Designing a minibinder against a Prosthecochloris protein

The target was a Fibrobacter succinogenes major paralogous domain-containing protein from Prosthecochloris, or possibly one domain of it: MDTVTIGNQVWMAANLNVTCFRNGEPITEICDPNQWRHHASPGCCTFPGQNTAECGCLYNWYAINDPRGLAPEGWRIPTEEDWQELVDHLGGHDTAGGPLKQNNRDHWKSPNAGATNHSGFTALPAGMRTLYGDYMYQQTHSYYWTASQLNQKLACVFSLNYFGPGIQKTGFPLGTGASIRCLKA

The starting design was a minibinder of 92 residues: MSSRELSYEFLAPSPVELSVERNERFLLVRVSYPGGIPAAEQILFLDPDADVEITRTREGDKRILRVDVDGIVAEFIAAANGRVTHRISERR

The site centred on a target strand running from Gln168 to Pro173. Around it lay nonpolar and aromatic target side chains, including Tyr132, Met136, Tyr137, Leu150 and Phe163, and charged ones such as Glu80, Asp94 and Asp134. The binder faced this surface with several strands and their adjoining loops. All structures and binding effects described here came from computation, and none was measured. Each mutant was made from the running best, initially the starting design, and compared with it.

The first mutant carried L6I, in the binder's first strand, where Leu6 rested against the target's Leu150, Lys169 and Thr170. The swap was predicted to diminish binding and was dropped. Ile6 reached the target's Cys156 but lost Thr170, which also lost its hydrogen bond to binder His86. Isoleucine branches closer to the backbone than leucine and may have shifted the fit, at a cost that a new contact between binder Ile43 and target Phe172 did not repay.

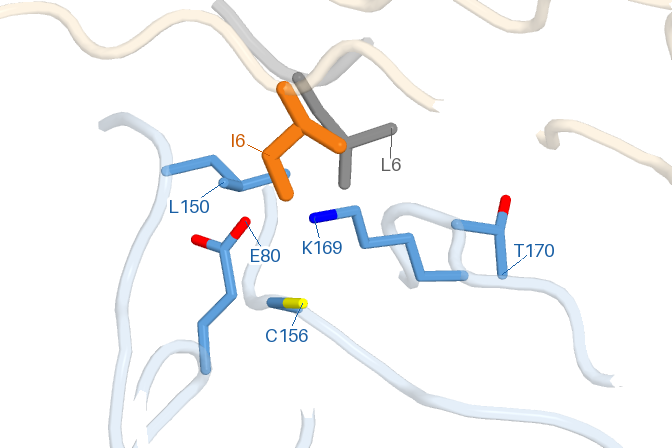
The L6I swap, with the old side chain in gray, the new one in orange, and target residues including Leu150, Cys156, Lys169 and Thr170 in blue. Here and below, any dashes link polar atoms that lie close in one sampled model; some don't hold up in repeat predictions, and the text doesn't count them.

E9I replaced a first-strand glutamate that only grazed the target's His93. The modelled interaction got much weaker. Ile9 found no lasting partner, and the hydrogen bond from binder His86 to target Thr170 disappeared, although contacts formed elsewhere with the target's Phe163 and Leu154. These changes did not explain so large a loss.

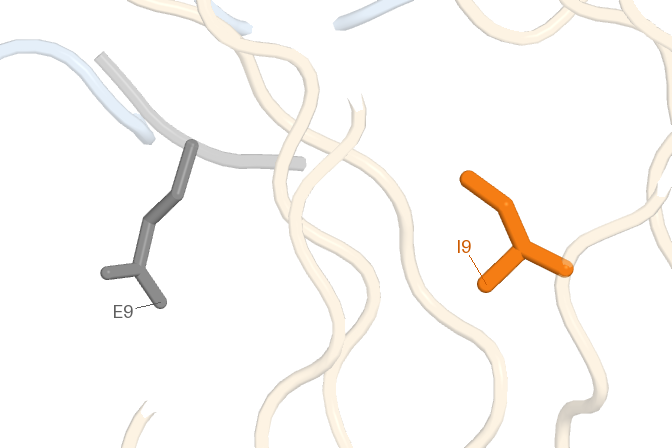
The E9I swap, with the old binder laid onto the new pose and no target residue near enough to draw.

Y8D and L46Y were made together. Tyr8, in the first strand, lay against the target's His93, Gln168 and Lys169, while the loop residue Leu46 hydrogen-bonded through its backbone to the target's Tyr132. The predicted effect was strongly negative, and the binder could no longer be placed reliably on the target. Trading a broad aromatic ring for a short, charged side chain may have removed important packing, but the two swaps were not separated.

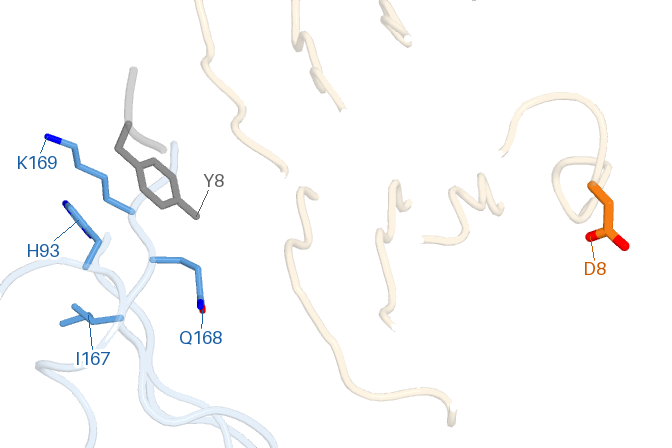
The Y8D swap, with the mutant laid onto the earlier design's pose beside target His93, Ile167, Gln168 and Lys169.

In the binder's fourth strand, I37T altered a residue with no consistent target contact. It was predicted to be tolerated, without benefit, so the starting design remained the running best. Thr37 brushed the target's Phe163, and binder Leu6 gained contact with target Cys156. The position seemed too peripheral for a smaller, more polar side chain to matter.

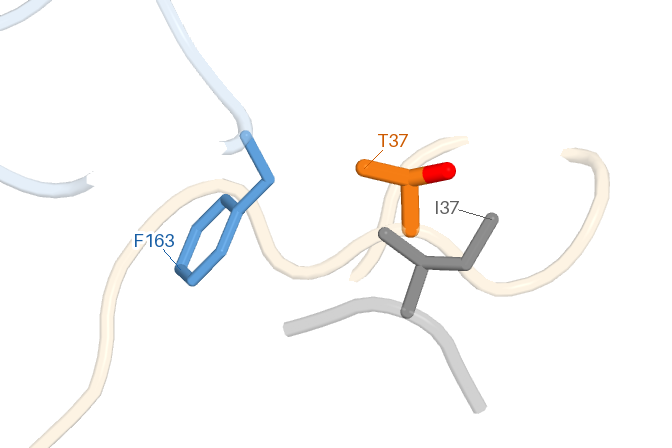
The I37T swap beside target Phe163.

Another mutant paired Y8D with A40L. Tyr8 leaned on the target's His93, Gln168 and Lys169, and Ala40, in the fourth strand, just reached that same Gln168. The pair was expected to reduce affinity greatly, and no dependable arrangement of the complex emerged. Both mutants containing Y8D had now behaved alike, which pointed to that swap as the likely cause, although it was never tested alone.

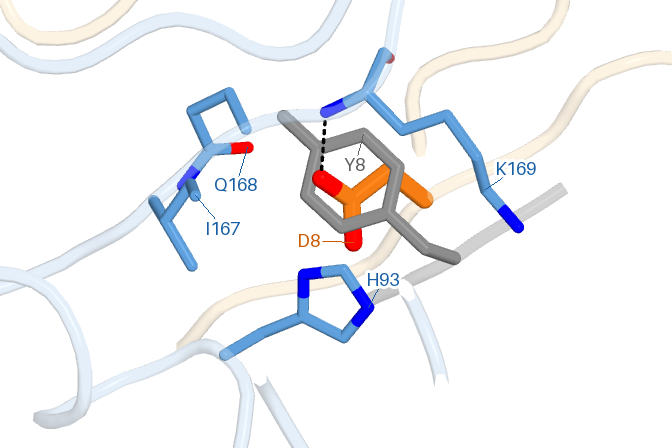
The Y8D swap with target His93, Ile167, Gln168 and Lys169.

L6I was then combined with P38L. Leu6 touched the target's Leu150, Lys169 and Thr170, whereas Pro38, in the fourth strand, only skimmed the target's Phe163. This mutant was predicted to boost binding and became the running best, carrying both swaps forward. Leu38 settled against Phe163, and Ile6 kept the old leucine's partners while adding target Cys156. Binder Phe26 and Ile43 met target Met136, and Ile43 also met target Phe172. Binder Arg25 was no longer close to the like-charged target Arg37, though hydrogen bonds from binder Arg4 to target Leu150 and from binder His86 to target Thr170 were lost. Since L6I alone had been unfavorable, P38L evidently supplied the gain in this background, probably because leucine reaches farther over an aromatic ring and suits a strand better than proline.

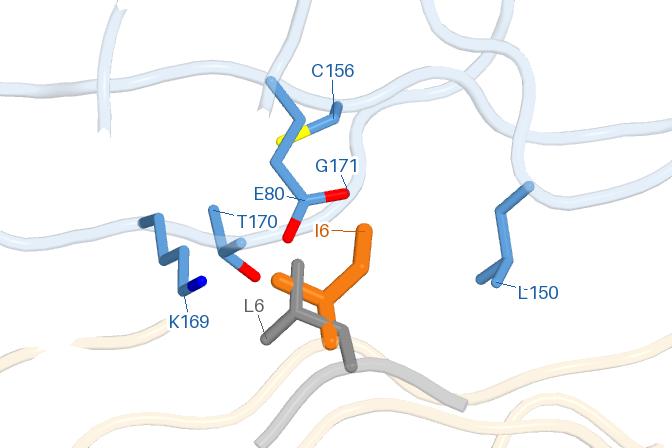
The L6I swap among target residues including Leu150, Cys156, Lys169 and Thr170.

H86F changed a residue in the eighth strand, where the histidine now made only glancing contact with the target's Gln168, Lys169 and Thr170. The modelled interaction got stronger, and the swap joined the running best. Phe86 pressed against Thr170. Nearby, the backbones of binder Ser7 and Glu41 formed hydrogen bonds to target Lys169 and Gln168, respectively, and binder Gln42 exchanged its hydrogen bond to Thr170 for one to the backbone of Lys169. With the histidine no longer hydrogen-bonded to the target, a nonpolar ring probably suited the threonine's methyl group better and helped seat the neighboring strands.

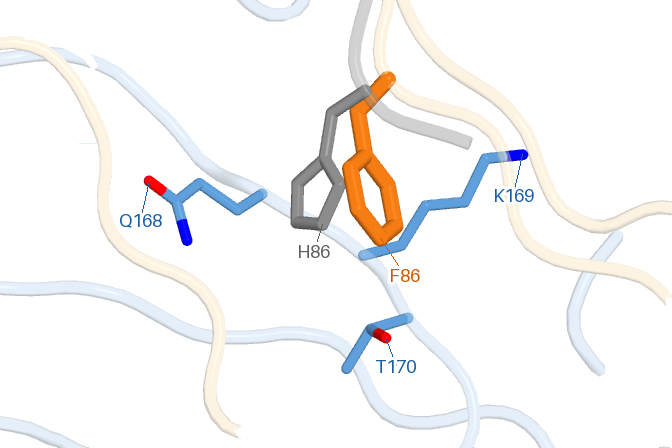
The H86F swap beside target Gln168, Lys169 and Thr170.

The next mutant carried S2E and L11K. Ser2, in the binder's opening loop, lightly touched target Leu150, and Leu11, in the first strand, made a backbone hydrogen bond to target Asp94. The predicted effect was neutral, and neither swap was kept. Glu2 and Lys11 reproduced the old contacts, consistent with the principle that a backbone hydrogen bond can survive a change of side chain.

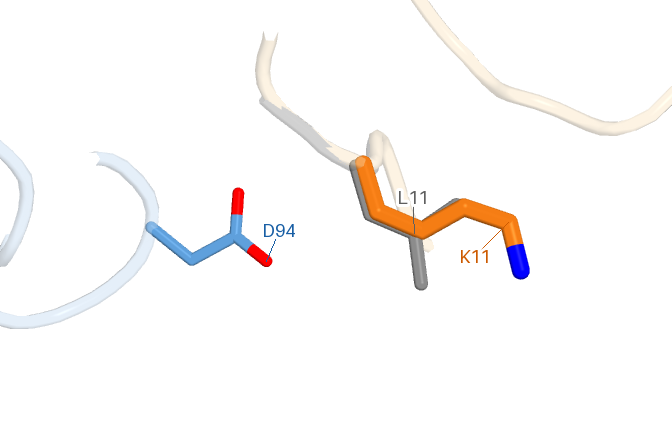
The L11K swap beside target Asp94.

S3R and P48W put larger side chains into two loops. Ser3 had been in slight contact with target Leu150, and Pro48 with target Arg37 and Tyr132. Affinity was expected to stay about the same, so the running best stood. Arg3 had no stable partner and Trp48 merely grazed Arg37, while the backbone of binder Asp47 gained a hydrogen bond to Tyr132. The added bulk apparently found little surface to cover.

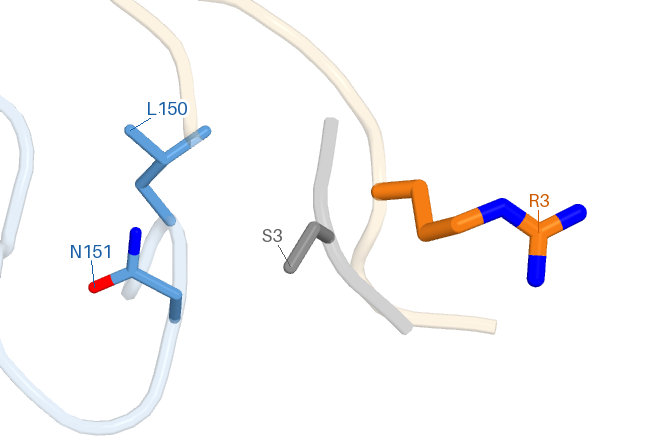
The S3R swap near target Leu150 and Asn151.

R25K altered a loop arginine that lay against target Tyr132 and formed a salt bridge with target Asp134. The modelled interaction hardly changed, and the swap was not adopted. Lys25 kept the salt bridge but lost the tyrosine contact, suggesting that a positive charge was enough to do this residue's work.

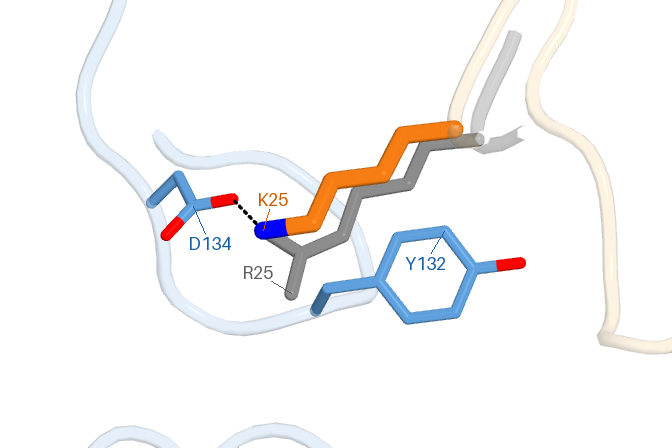
The R25K swap with target Tyr132 and Asp134.

R25K was also tried with M1I. Arg25 engaged target Tyr132 and Asp134, while the terminal Met1 had no persistent contact in the running best. The pair was predicted to be tolerated but no better, and was left behind. Lys25 held both partners this time, and Ile1 met target Gln149 and Asn151. Binder Arg83 gained a salt bridge to target Asp94, while binder Glu41 lost its backbone hydrogen bond to target Gln168. The gains may have been minor, or offset by that loss.

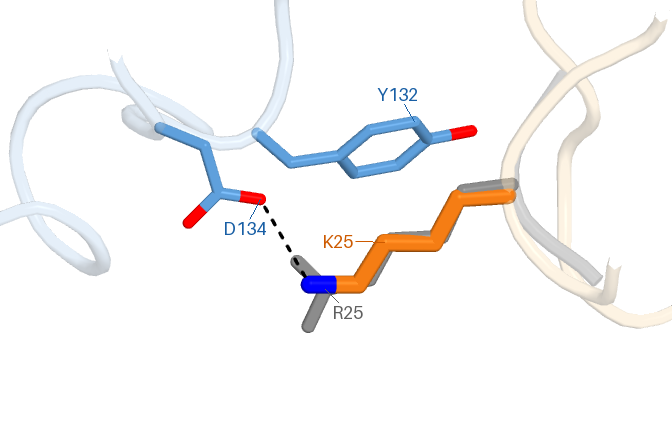
The R25K swap of the double mutant, with target Tyr132 and Asp134.

E9K reversed the charge of Glu9, which sat at the fringe of the target's His93 and Asp94. Predicted binding was essentially unchanged, as was the running best. Lys9 made the same faint contacts and formed no salt bridge with Asp94. Taken with E9I, which was tested on an earlier design, this suggested that the position preferred a long, polar side chain of either charge.

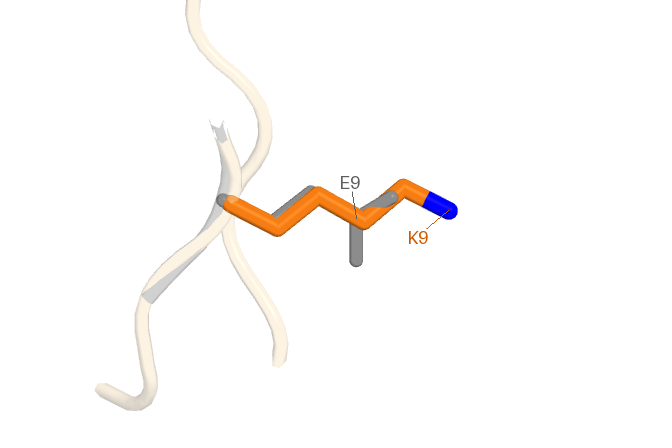
The E9K swap, with no target residue near enough to draw.

Y8I came with R83K. Tyr8 contacted the target's His93, Gln168 and Lys169, whereas Arg83, in the eighth strand, had no regular partner in the running best. The combination was predicted to be damaging and was discarded. Ile8 touched the same residues as the tyrosine, and Lys83 stayed free. However, the hydrogen bonds from binder Ser7, Glu41 and Gln42 to target Gln168 and Lys169 vanished, while new contacts arose at target Leu150 and Tyr137. The tyrosine ring may have helped hold the strands in position, though a contribution from R83K could not be excluded.

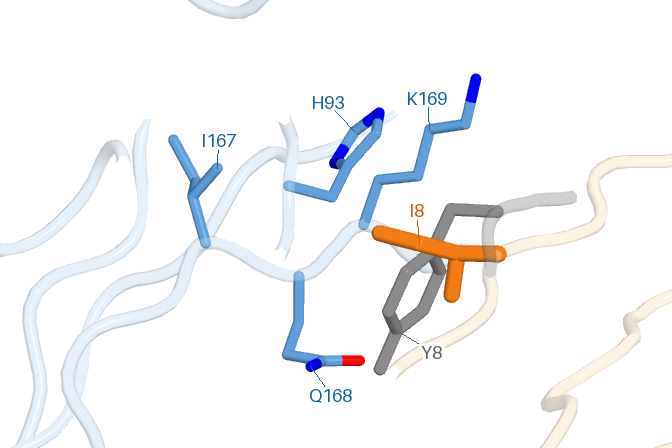
The Y8I swap with target His93, Ile167, Gln168 and Lys169.

E41Y replaced a fourth-strand glutamate that hydrogen-bonded to target Tyr137 and, through its backbone, to target Gln168. The swap was expected to reduce affinity and was not retained. Tyr41 rested on Gln168 but made neither bond. Binder Leu38 left target Phe163, and binder Ser7 and Gln42 lost their hydrogen bonds to target Lys169. New polar contacts from binder Arg4 and Tyr8 apparently did not compensate. The bulky ring probably disturbed its neighbors as well as removing a useful hydrogen-bond acceptor.

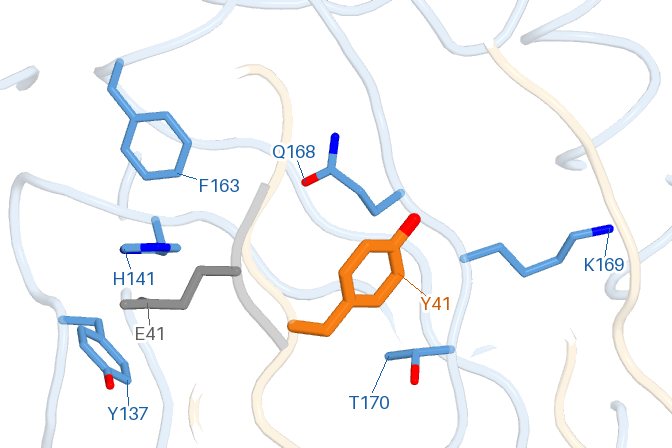
The E41Y swap among target residues including Tyr137, Phe163, Gln168 and Lys169.

In the third strand, L28F enlarged a residue that just reached target Tyr137. The predicted effect was negligible, and leucine stayed. Phe28 only brushed target Met136 and Tyr137, although binder Phe26 gained contact with target Thr130 and Tyr132. The new ring seemed to lie too far out to pack closely.

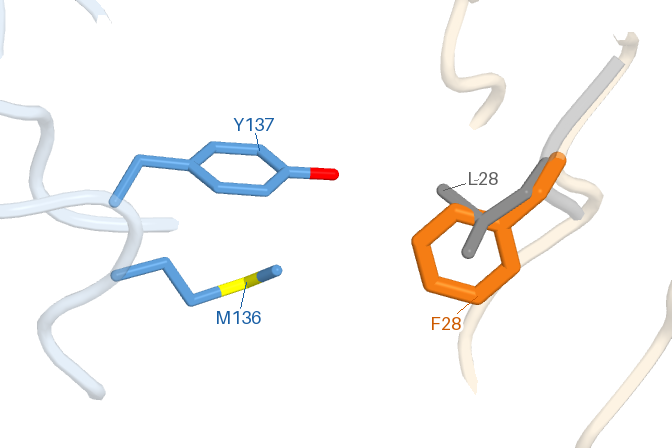
The L28F swap near target Met136 and Tyr137.

L11A was paired with D47N. Leu11 bonded through its backbone to target Asp94, and the loop residue Asp47 skimmed target Tyr132. The modelled interaction was about as strong as before, and the swaps were not carried forward. Both contacts persisted, and binder Arg83 gained a salt bridge to Asp94. Position 11 had now accepted both lysine and alanine, supporting the view that its backbone mattered more than its side chain.

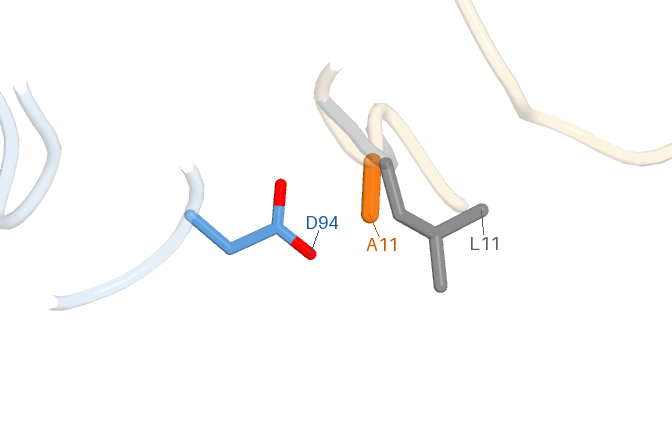
The L11A swap beside target Asp94.

R25H and E41M were made together. Arg25 touched target Tyr132 and paired with target Asp134, while Glu41 hydrogen-bonded to target Tyr137 and Gln168. The mutant was predicted to diminish binding sharply. His25 stayed against Tyr132 but offered Asp134 a hydrogen bond in place of the salt bridge. Met41 lay on Gln168 without either of the glutamate's bonds. As with E41Y, binder Leu38, Ser7 and Gln42 lost contacts with target Phe163 and Lys169, while binder Arg4 and Tyr8 gained hydrogen bonds. The shared pattern implicated the loss of Glu41, and losing the charge at position 25 may have added to it, but neither swap was tested alone.

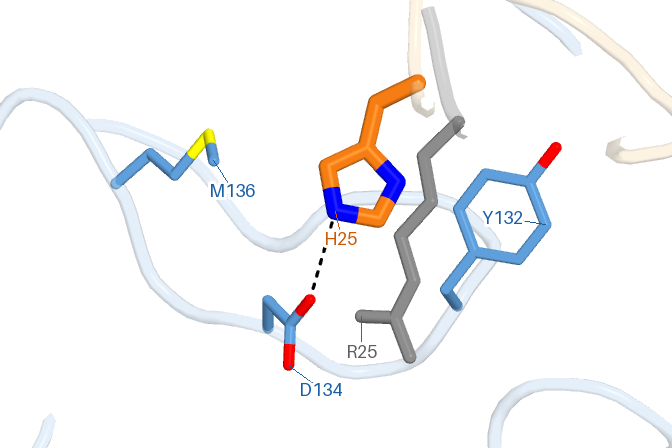
The R25H swap with target Tyr132, Asp134 and Met136.

The best design overall carried L6I, P38L and H86F. Its interface was modelled with confidence, and it was predicted to bind far better than the starting design.

Its sequence was: MSSREISYEFLAPSPVELSVERNERFLLVRVSYPGGILAAEQILFLDPDADVEITRTREGDKRILRVDVDGIVAEFIAAANGRVTFRISERR

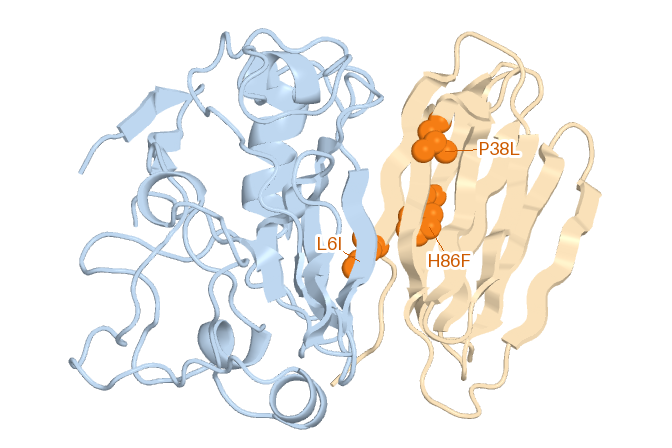
The final complex, with the target in pale blue, the binder in pale orange and the side chains changed by L6I, P38L and H86F as orange spheres.

The predictions favored a binder that hydrogen-bonded to the target strand at Gln168 and Lys169, through binder Ser7, Glu41 and Gln42, and surrounded those bonds with close packing. The preferred binder side chains were leucine at 38 against target Phe163, phenylalanine at 86 against target Thr170, tyrosine at 8 beside target His93, and glutamate at 41 to bond with target Tyr137. Arginine or lysine served at 25, opposite target Asp134. Position 6 held an aliphatic side chain near target Leu150, though isoleucine was not an improvement by itself. Binder Phe26, Ile43, Phe45, Ile72 and Ile88 completed the nonpolar face, but were never varied.

The predictions argued against replacing binder Tyr8 with aspartate or isoleucine, exchanging Glu41 for tyrosine or methionine, or putting isoleucine at position 9, although several of these swaps were seen only in pairs. Swaps near the binder's amino terminus, at glancing positions such as 28, 37, 47 and 48, or at the backbone-bonded position 11 made little predicted difference. The modelled gains came where a nonpolar side chain turned a marginal contact with target Phe163 or Thr170 into a close fit.